# Nanobody substitutions against a Bacteroidales four helix bundle protein

The target is a four helix bundle protein from Bacteroidales.

Target sequence: MENQNRPVSFFRFEDLRVYHKSLDYFNWIIEQVKGDNPYEQKLILEPLANAAIKISVNIAEGSSRHKLQFVNFLKDAKTAVRECVVLSSMAFKAGAFTEQQYEQSKETLVEMTKMLGAMIVSLQRSTNREEADIDPKQDFNNVGEVDFEY

Starting nanobody, numbered sequentially along the chain: QVQLVESGGGLVQPGGSLRLSCAASGKTFSDYVMNWVRQPPGKGLEWVSGIFGDGDDTVYADSVEGRFTIIRDNDKKMVYLQMTSLKTEDTAVYYCAKDRFPLPFYTDSYGQEGQGTQVTVSS

Backbone model:
């Protein structure tokens, strides 16, 4: 339960609970892909897996950005979660998912939505008022790990 | 790198009070959530409290809510933990930690950058 004296990861995002959850979700999808019908796998489960990757990647990239950009990447991760909800529904209607697989996918996606939402709220509480809010449309040129030092 | 130095620990009787301090260095202190964690003897790290960068919002573990108060001073780059109604189960080494989120958002890899400060509650 509690982990004594475990050092933090160099990539701190790897220690986020939601990041682990997103990796578990992707691995769960991969176990479904080992099934039977190659057309369903290619047309439905592969796009679902690709959308799930976006959840993890957006959490990871956002973690290197200052607060406003991080919030935007977390919102993009939430968009990817919704994409997975749509693809899971399509998988169910197409017969590629059983009802149990659909409900399991949805339960995990709901949990990640709540976790991402909590993270967004947390970052907004920590916004430094001395730094002007960055317009997402104009700030996409801000790159790398520059923003936590002021 | 960021350095965190805890102080203010000591020996107190049950029901007593202590105020812990954490001095931080580095820029952007106000952008971070500051956390207190503790390590009871022979046990793992336990999150105690967090305070958001503006100092208005605080969060507490259930075991300390109502007894402990976390405070920050962004100008001095200080975090404090005002402890009251201390119990023997509060005995631990206390560490402060700096992160993007309250520490419960992370898996069991809490930061321990300082040497900590010992609090002993003994009857």
């Amino acid at each position: 339960m509690e982990n004594q004296n475990r050092p933090v990861s160099f990539f701190r995002f790897e220690d986020l609970r939601v990041y682990h959850k997103s990796l578990d979700y992707f691995n769960w999808i991969i176990e479904q892909v080992k099934g039977d019908n190659p057309y369903e796998q290619k047309l439905i489960l592969e796009p679902l897996a690709n959308a799930a990757i976006k959840i993890s990647v957006n959490i990871a990239e956002g973690s290197s950005r200052h607060k406003l950009q991080f919030v935007n990447f977390l919102k993009d991760a939430k968009t990817a979660v919704r994409e997975c909800v749509v693809l899971s529904s399509m998988a169910f209607k197409a017969g590629a998912f059983t009802e149990q697989q659909y409900e399991q996918s949805k339960e995990t996606l709901v949990e990640m939505t709540k976790m991402l939402g909590a993270m967004i709220v947390s970052l907004q509480r920590s916004t430094n008022r001395e730094e002007a809010d960055i317009d997402p449309k104009q700030d996409f040129n801000n790159v790398g790990e520059v923003d936590f030092e002021y | 790198q960021v350095q965190l130095v805890e102080s203010g620990g000591g020996l107190v009787q049950p029901g007593g009070s202590l105020r812990l301090s954490c001095a931080a260095s580095g820029k952007t202190f106000s952008d971070y959530v500051m956390n207190w964690v503790r390590q009871p003897p022979g046990k793992g790290l336990e999150w105690v409290s967090g305070i958001f960068g503006d100092g208005d919002d605080t969060v507490y573990a259930d075991s300390v809510e109502g007894r402990f108060t976390i405070i920050r001073d962004n100008d001095k780059k200080m975090v404090y933990l005002q402890m009251t109604s201390l119990k023997t189960e509060d005995t631990a080494v206390y560490y402060c930690a700096k992160d993007r989120f309250p520490l419960p958002f992370y898996t069991d890899s809490y930061g321990q950058e300082g040497q900590g400060t010992q609090v002993t509650v003994s009857s």

All structures and binding effects described here are predicted by computation rather than measured in a laboratory.

## F101M/F105V/G111D

Q: The binder's Phe101 lies against target Leu16, Phe70, Met119, Ser122 and Leu123. Its Phe105 rests on target Ala118, Met119 and Ser122 and shares a backbone hydrogen bond with Arg17, while its Gly111 grazes target Val8 and Arg12. Would F101M/F105V/G111D be expected to bind less well than the starting design, our parent?

A: Yes, much weaker binding is predicted. No reliable bound arrangement emerges. Losing both aromatic rings probably removes important packing, though this design cannot separate the three substitutions.

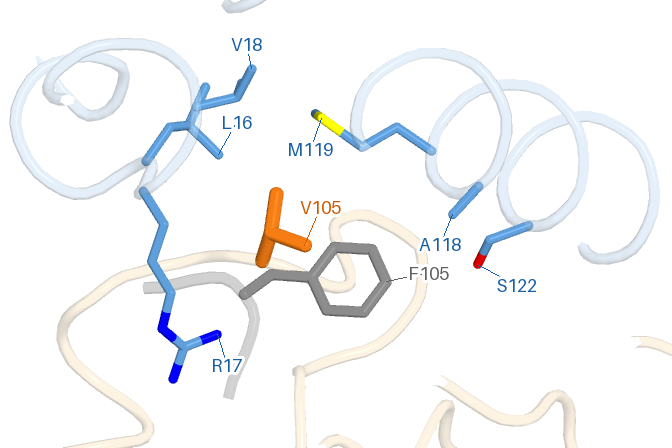
F105V beside target Arg17, Ala118, Met119 and Ser122, with the old side chain gray, the new one orange and target residues blue. Throughout, dashed lines are the polar contacts of just the one model drawn; some don't hold up in repeat predictions, and the text doesn't count them.

## G53E/L103T/Y106N

Q: Binder Gly53 and Leu103 only brush target Ser126 and Arg12, respectively. Binder Tyr106 sits against target Arg12, Asp15 and Leu16, and its backbone hydrogen-bonds to Arg17. Hypothetically, would G53E/L103T/Y106N make predicted binding worse or better?

A: Far worse, by prediction, and the nanobody cannot be placed with confidence. Asparagine lacks tyrosine's broad ring, making Y106N a plausible cause, but the other substitutions may contribute.

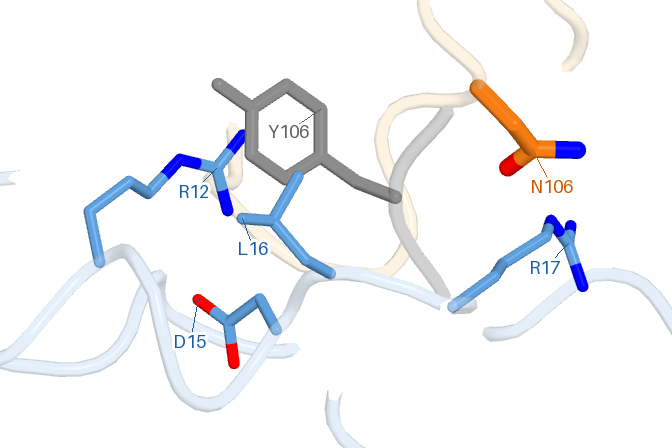
Y106N laid onto the parent's pose, with target Arg12, Asp15, Leu16 and Arg17.

## G111P

Q: Binder Gly111 has no side chain and scarcely reaches target Val8 and Arg12. Would G111P be a gain or a loss for modelled binding?

A: A predicted gain, and this design becomes the parent. Pro111 settles against target Val8, although packing is lost between binder Asp31 and target Lys67, and between binder Asp108 and target Asn3. Proline's ring probably offers valine a nonpolar partner, and it may also stiffen the binder's loop.

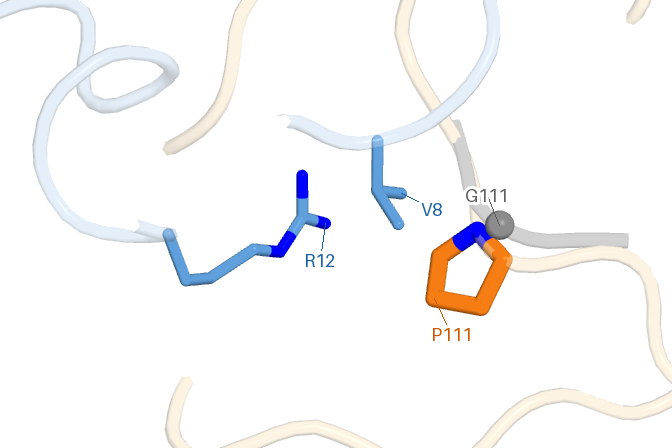
G111P with target Val8 and Arg12.

## F52Y

Q: Binder Phe52 leans on Ser122 and Arg125 in a target helix. Would F52Y be expected to bind less well than the parent?

A: No; better binding is expected, so F52Y joins G111P in the parent. Tyr52 keeps the packing and adds a hydrogen bond to target Ser122. The added hydroxyl likely suits this polar stretch of helix at no cost to the ring's fit.

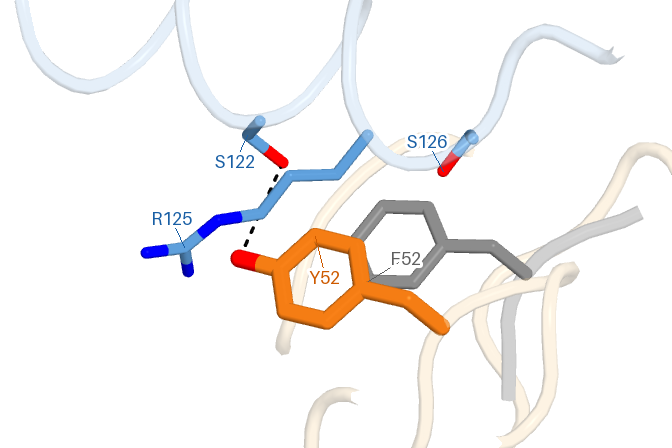
F52Y with target Ser122, Arg125 and Ser126.

## R100Q/F105G/S109K

Q: Binder Arg100 hydrogen-bonds to the target backbone at Ser63 and Arg65 and touches Phe70. Binder Phe105 covers target Ala118, Met119 and Ser122, while binder Ser109 hydrogen-bonds to target Arg6, Pro7, Val8, Arg12 and Asp15. Would R100Q/F105G/S109K make computed binding worse or better?

A: Much worse in the model, and the pose shifts. Binder Gln100 finds no lasting contact, Gly105 only skims target Arg17, and binder Tyr52 and Asp57 lose their packing. Lys109 forms a salt bridge with target Asp15, and binder Phe101 and Leu103 pick up contacts, but these apparently cannot repay the losses. No single substitution can be assigned the blame.

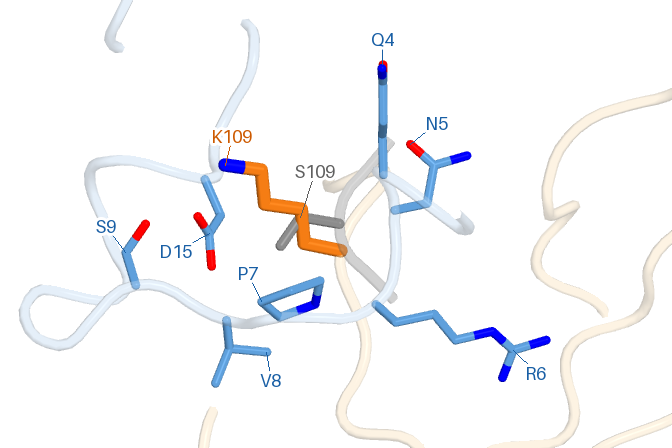
S109K with target Gln4 through Ser9 and Asp15.

## Y32V/D54F/S109T

Q: In the parent, Tyr32 has no stable target contact, Asp54 grazes target Arg125, and Ser109 bonds to the target's N-terminal loop, Arg12 and Asp15. Would Y32V/D54F/S109T be a gain or a loss?

A: Neither one, as computed, so the parent stays. Val32 brushes target Lys67, and Phe54 lies on target Ser126, Thr127 and Asn128. Thr109 keeps the bonds to target Arg12 and Asp15 but trades those to the loop backbone for packing on Arg6 and Val8. The effects may cancel, or each may be small.

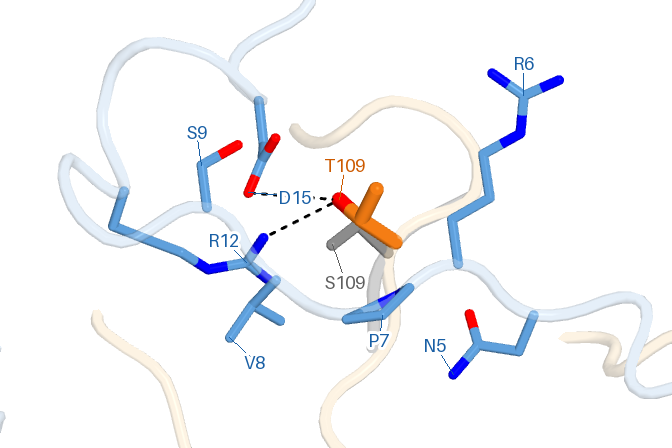
S109T with target Asn5 through Ser9, Arg12 and Asp15.

## F105L

Q: The ring of binder Phe105 rests on target Ala118, Met119 and Ser122, and its backbone pairs with that of target Arg17. Would weaker binding be expected from F105L?

A: Yes, far weaker binding is predicted. Leu105 keeps the backbone bond but loses the packing against the helix. Being hydrophobic seems insufficient here: the site probably needs the reach and flat face of a ring, which also fits the designs carrying valine or glycine.

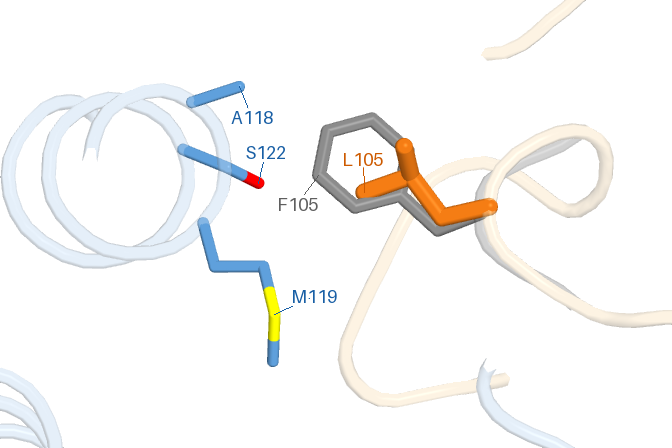
F105L with target Ala118, Met119 and Ser122.

## Y32M

Q: Binder Tyr32 makes no persistent contact with the target in the parent. Hypothetically, would Y32M make modelled binding worse or better?

A: Neither better nor worse, by prediction, and Tyr32 is kept. Met32 likewise finds no steady partner, which probably explains the tolerance. Binder Asp108 and Ser109 lose hydrogen bonds to the backbone of target Arg6 and Pro7, respectively, with no evident cost.

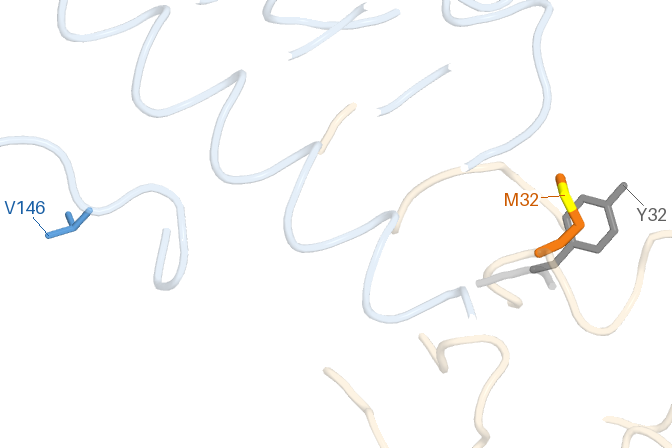
Y32M with target Val146.

## Y106V

Q: Binder Tyr106 nestles against target Arg12, Asp15 and Leu16, with its backbone bonded to Arg17. Would Y106V be a gain or a loss?

A: A large predicted loss. The nanobody takes a different pose, in which Val106 merely skims target Arg6, Asp15 and Arg17. A short, branched side chain probably cannot fill the ring's place, suggesting that Tyr106 helps set the binder's orientation.

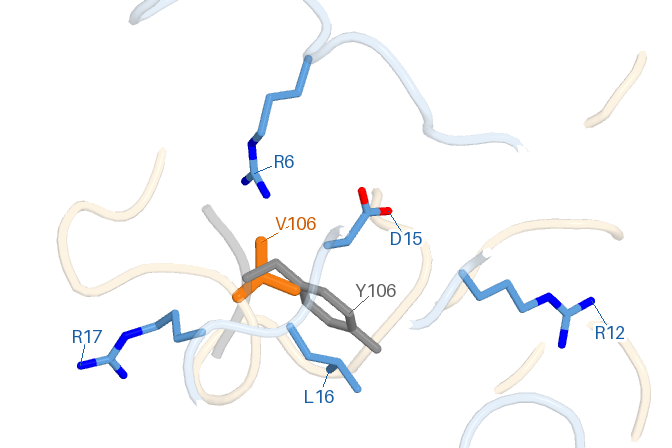
Y106V with target Arg6, Arg12, Asp15, Leu16 and Arg17.

## Y52F/R100G/L103N

Q: In the binder, Tyr52 hydrogen-bonds to target Ser122, Arg100 engages target Ser63, Arg65 and Phe70, and Leu103 lightly touches target Arg12. Would Y52F/R100G/L103N be predicted to bind less well than the parent?

A: Yes, much weaker binding is expected, with no dependable pose. Returning to Phe52 gives up an earlier gain, but previous parents dock with that residue. The further damage therefore probably comes from removing the arginine side chain, making position 103 polar, or both.

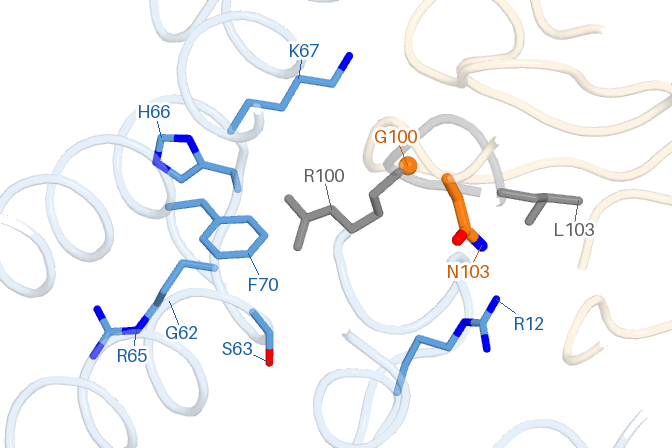
R100G/L103N laid onto the parent's pose, with target residues including Arg12, Ser63, Arg65 and Phe70.

## L103W

Q: Binder Leu103 makes only glancing contact with target Arg12. Hypothetically, would L103W make predicted binding worse or better?

A: Far worse, as modelled. Trp103 just reaches target Arg17. Binder Asp108 gains a salt bridge to that arginine, while binder Ser109 and Tyr110 lose hydrogen bonds to target Pro7 and Asn5, respectively. These contacts do not readily explain so large a drop; perhaps the bulky indole disturbs the loop carrying binder Phe101 and Phe105.

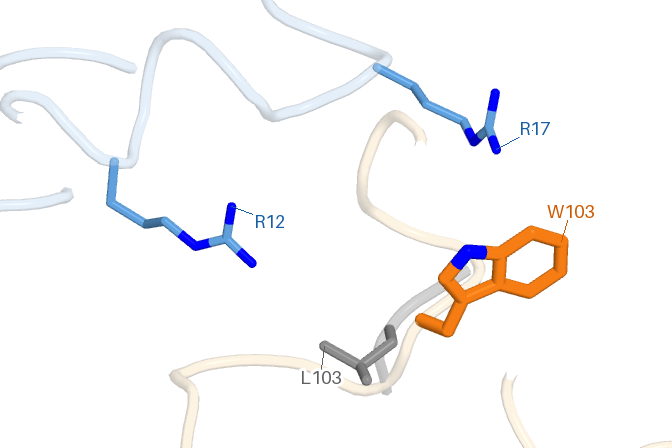
L103W with target Arg12 and Arg17.

## D99N

Q: Binder Asp99 forms a salt bridge with target Arg12. Would D99N be a gain or a loss?

A: A large computed loss. Asn99 still hydrogen-bonds to target Arg12, but the pose shifts and other contacts rearrange: binder Phe101 leaves target Ser122, for example, while binder Tyr52 gains a bond to target Arg125. Since asparagine is nearly the same size as aspartate, the missing negative charge is the likely cause.

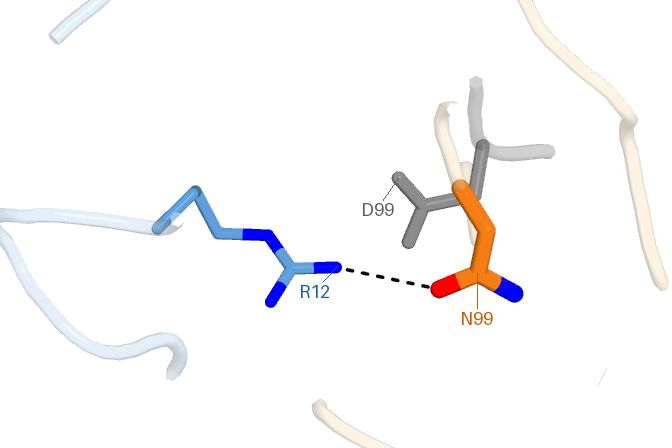
D99N with target Arg12.

## Y32R/Y106V/D108T

Q: In the parent, Tyr32 lacks a steady target partner, Tyr106 lies against target Arg12, Asp15 and Leu16, and Asp108 pairs backbones with target Arg6. Would weaker binding be expected from Y32R/Y106V/D108T?

A: Yes, much weaker binding is predicted, in a different pose. Binder Arg32 stays unengaged, Thr108 rests on target Arg17, and Val106 hardly meets the target. Y106V alone gives a similar result, so it is probably enough to explain this one.

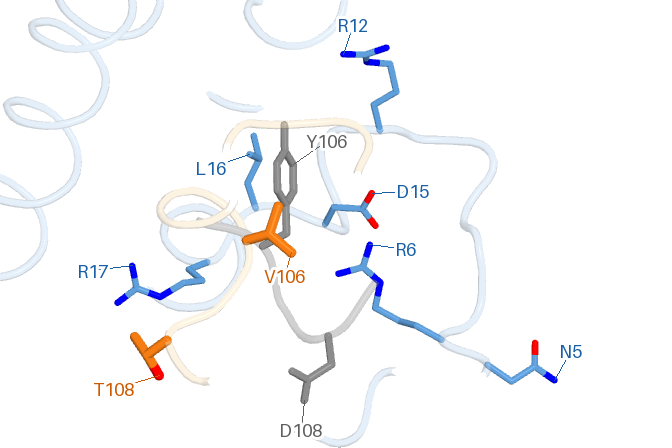
Y106V/D108T with target Asn5, Arg6, Arg12, Asp15, Leu16 and Arg17.

## P104L

Q: Binder Pro104 hydrogen-bonds through its backbone to target Arg17. Hypothetically, would P104L make computed binding worse or better?

A: Neither, by prediction, and the parent is unchanged. Leu104 keeps the bond, which needs no particular side chain and likely explains the tolerance. Elsewhere, binder Tyr52 gains a hydrogen bond to target Arg125, while binder residues 107 to 109 shed some contacts.

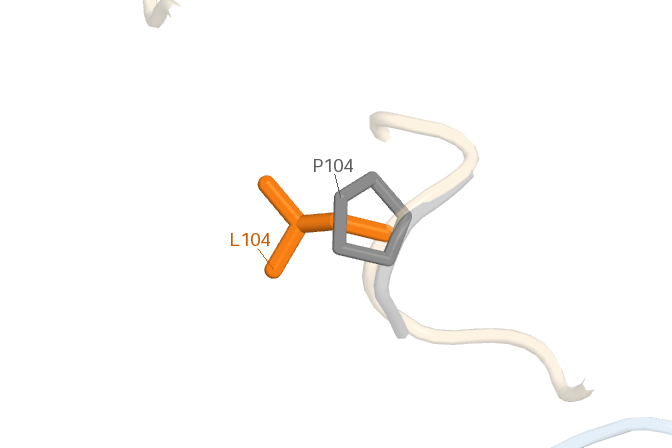
P104L, with no target residue near enough to be drawn.

## D54Y/P104F/T107R

Q: Binder Asp54 grazes target Arg125, and the backbone of binder Pro104 bonds to target Arg17. Binder Thr107 hydrogen-bonds to target Arg6 and Asp15 and lies against Arg17 and His20. Would D54Y/P104F/T107R be a gain or a loss?

A: A predicted gain, and all three substitutions are kept. Tyr54 rests on target Ser126 and Asn128, and Phe104 retains the backbone bond. Arg107 gives up threonine's side-chain bonds, keeps the backbone bonds and packing, and adds a hydrogen bond to target His20. Binder Arg100 and Phe101 lose packing on target Phe70 and Leu16, respectively. Longer reach at positions 54 and 107 may explain the gain, but neither is tested alone, and Phe54 makes similar contacts in an earlier design with no net benefit.

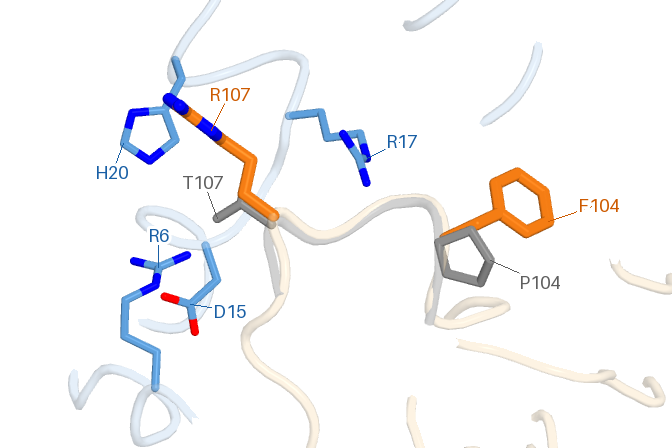
P104F/T107R with target Arg6, Asp15, Arg17 and His20.

## F52Y/D54Y/P104F/T107R/G111P together

The best design overall carries these five substitutions and is predicted, with a confidently modelled interface, to bind far better than the starting nanobody.

Final sequence: QVQLVESGGGLVQPGGSLRLSCAASGKTFSDYVMNWVRQPPGKGLEWVSGIYGYGDDTVYADSVEGRFTIIRDNDKKMVYLQMTSLKTEDTAVYYCAKDRFPLFFYRDSYPQEGQGTQVTVSS

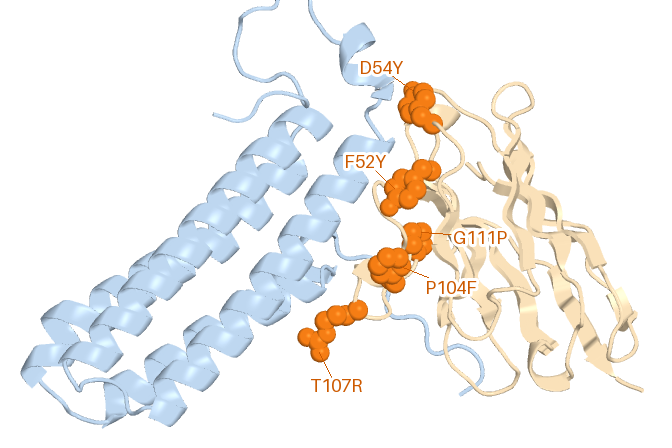
The whole final complex, with the target pale blue, the binder pale orange and side chains that differ from the start as orange spheres.

What does this target want from a binder? The predictions favor an interface carried by the nanobody's long loop from residue 99 to 111. Single substitutions argue for a negative charge at 99 facing target Arg12, an aromatic ring at 105 on target Ala118, Met119 and Ser122, and another at 106 against target Arg12, Asp15 and Leu16. Binder Arg100 and Phe101 also look worth keeping, although they are changed only alongside other residues.

Around that core, the predictions favor tyrosine at 52, bonding to target Ser122, and proline at 111, against target Val8. Binder Tyr54, Phe104 and Arg107 are favored as a set, and positions 32 and 104 tolerate some variety. The changes to avoid, on these predictions, are neutralizing Asp99, replacing the rings at 105 or 106 with smaller side chains, and putting tryptophan at 103, even though the leucine there hardly meets the target.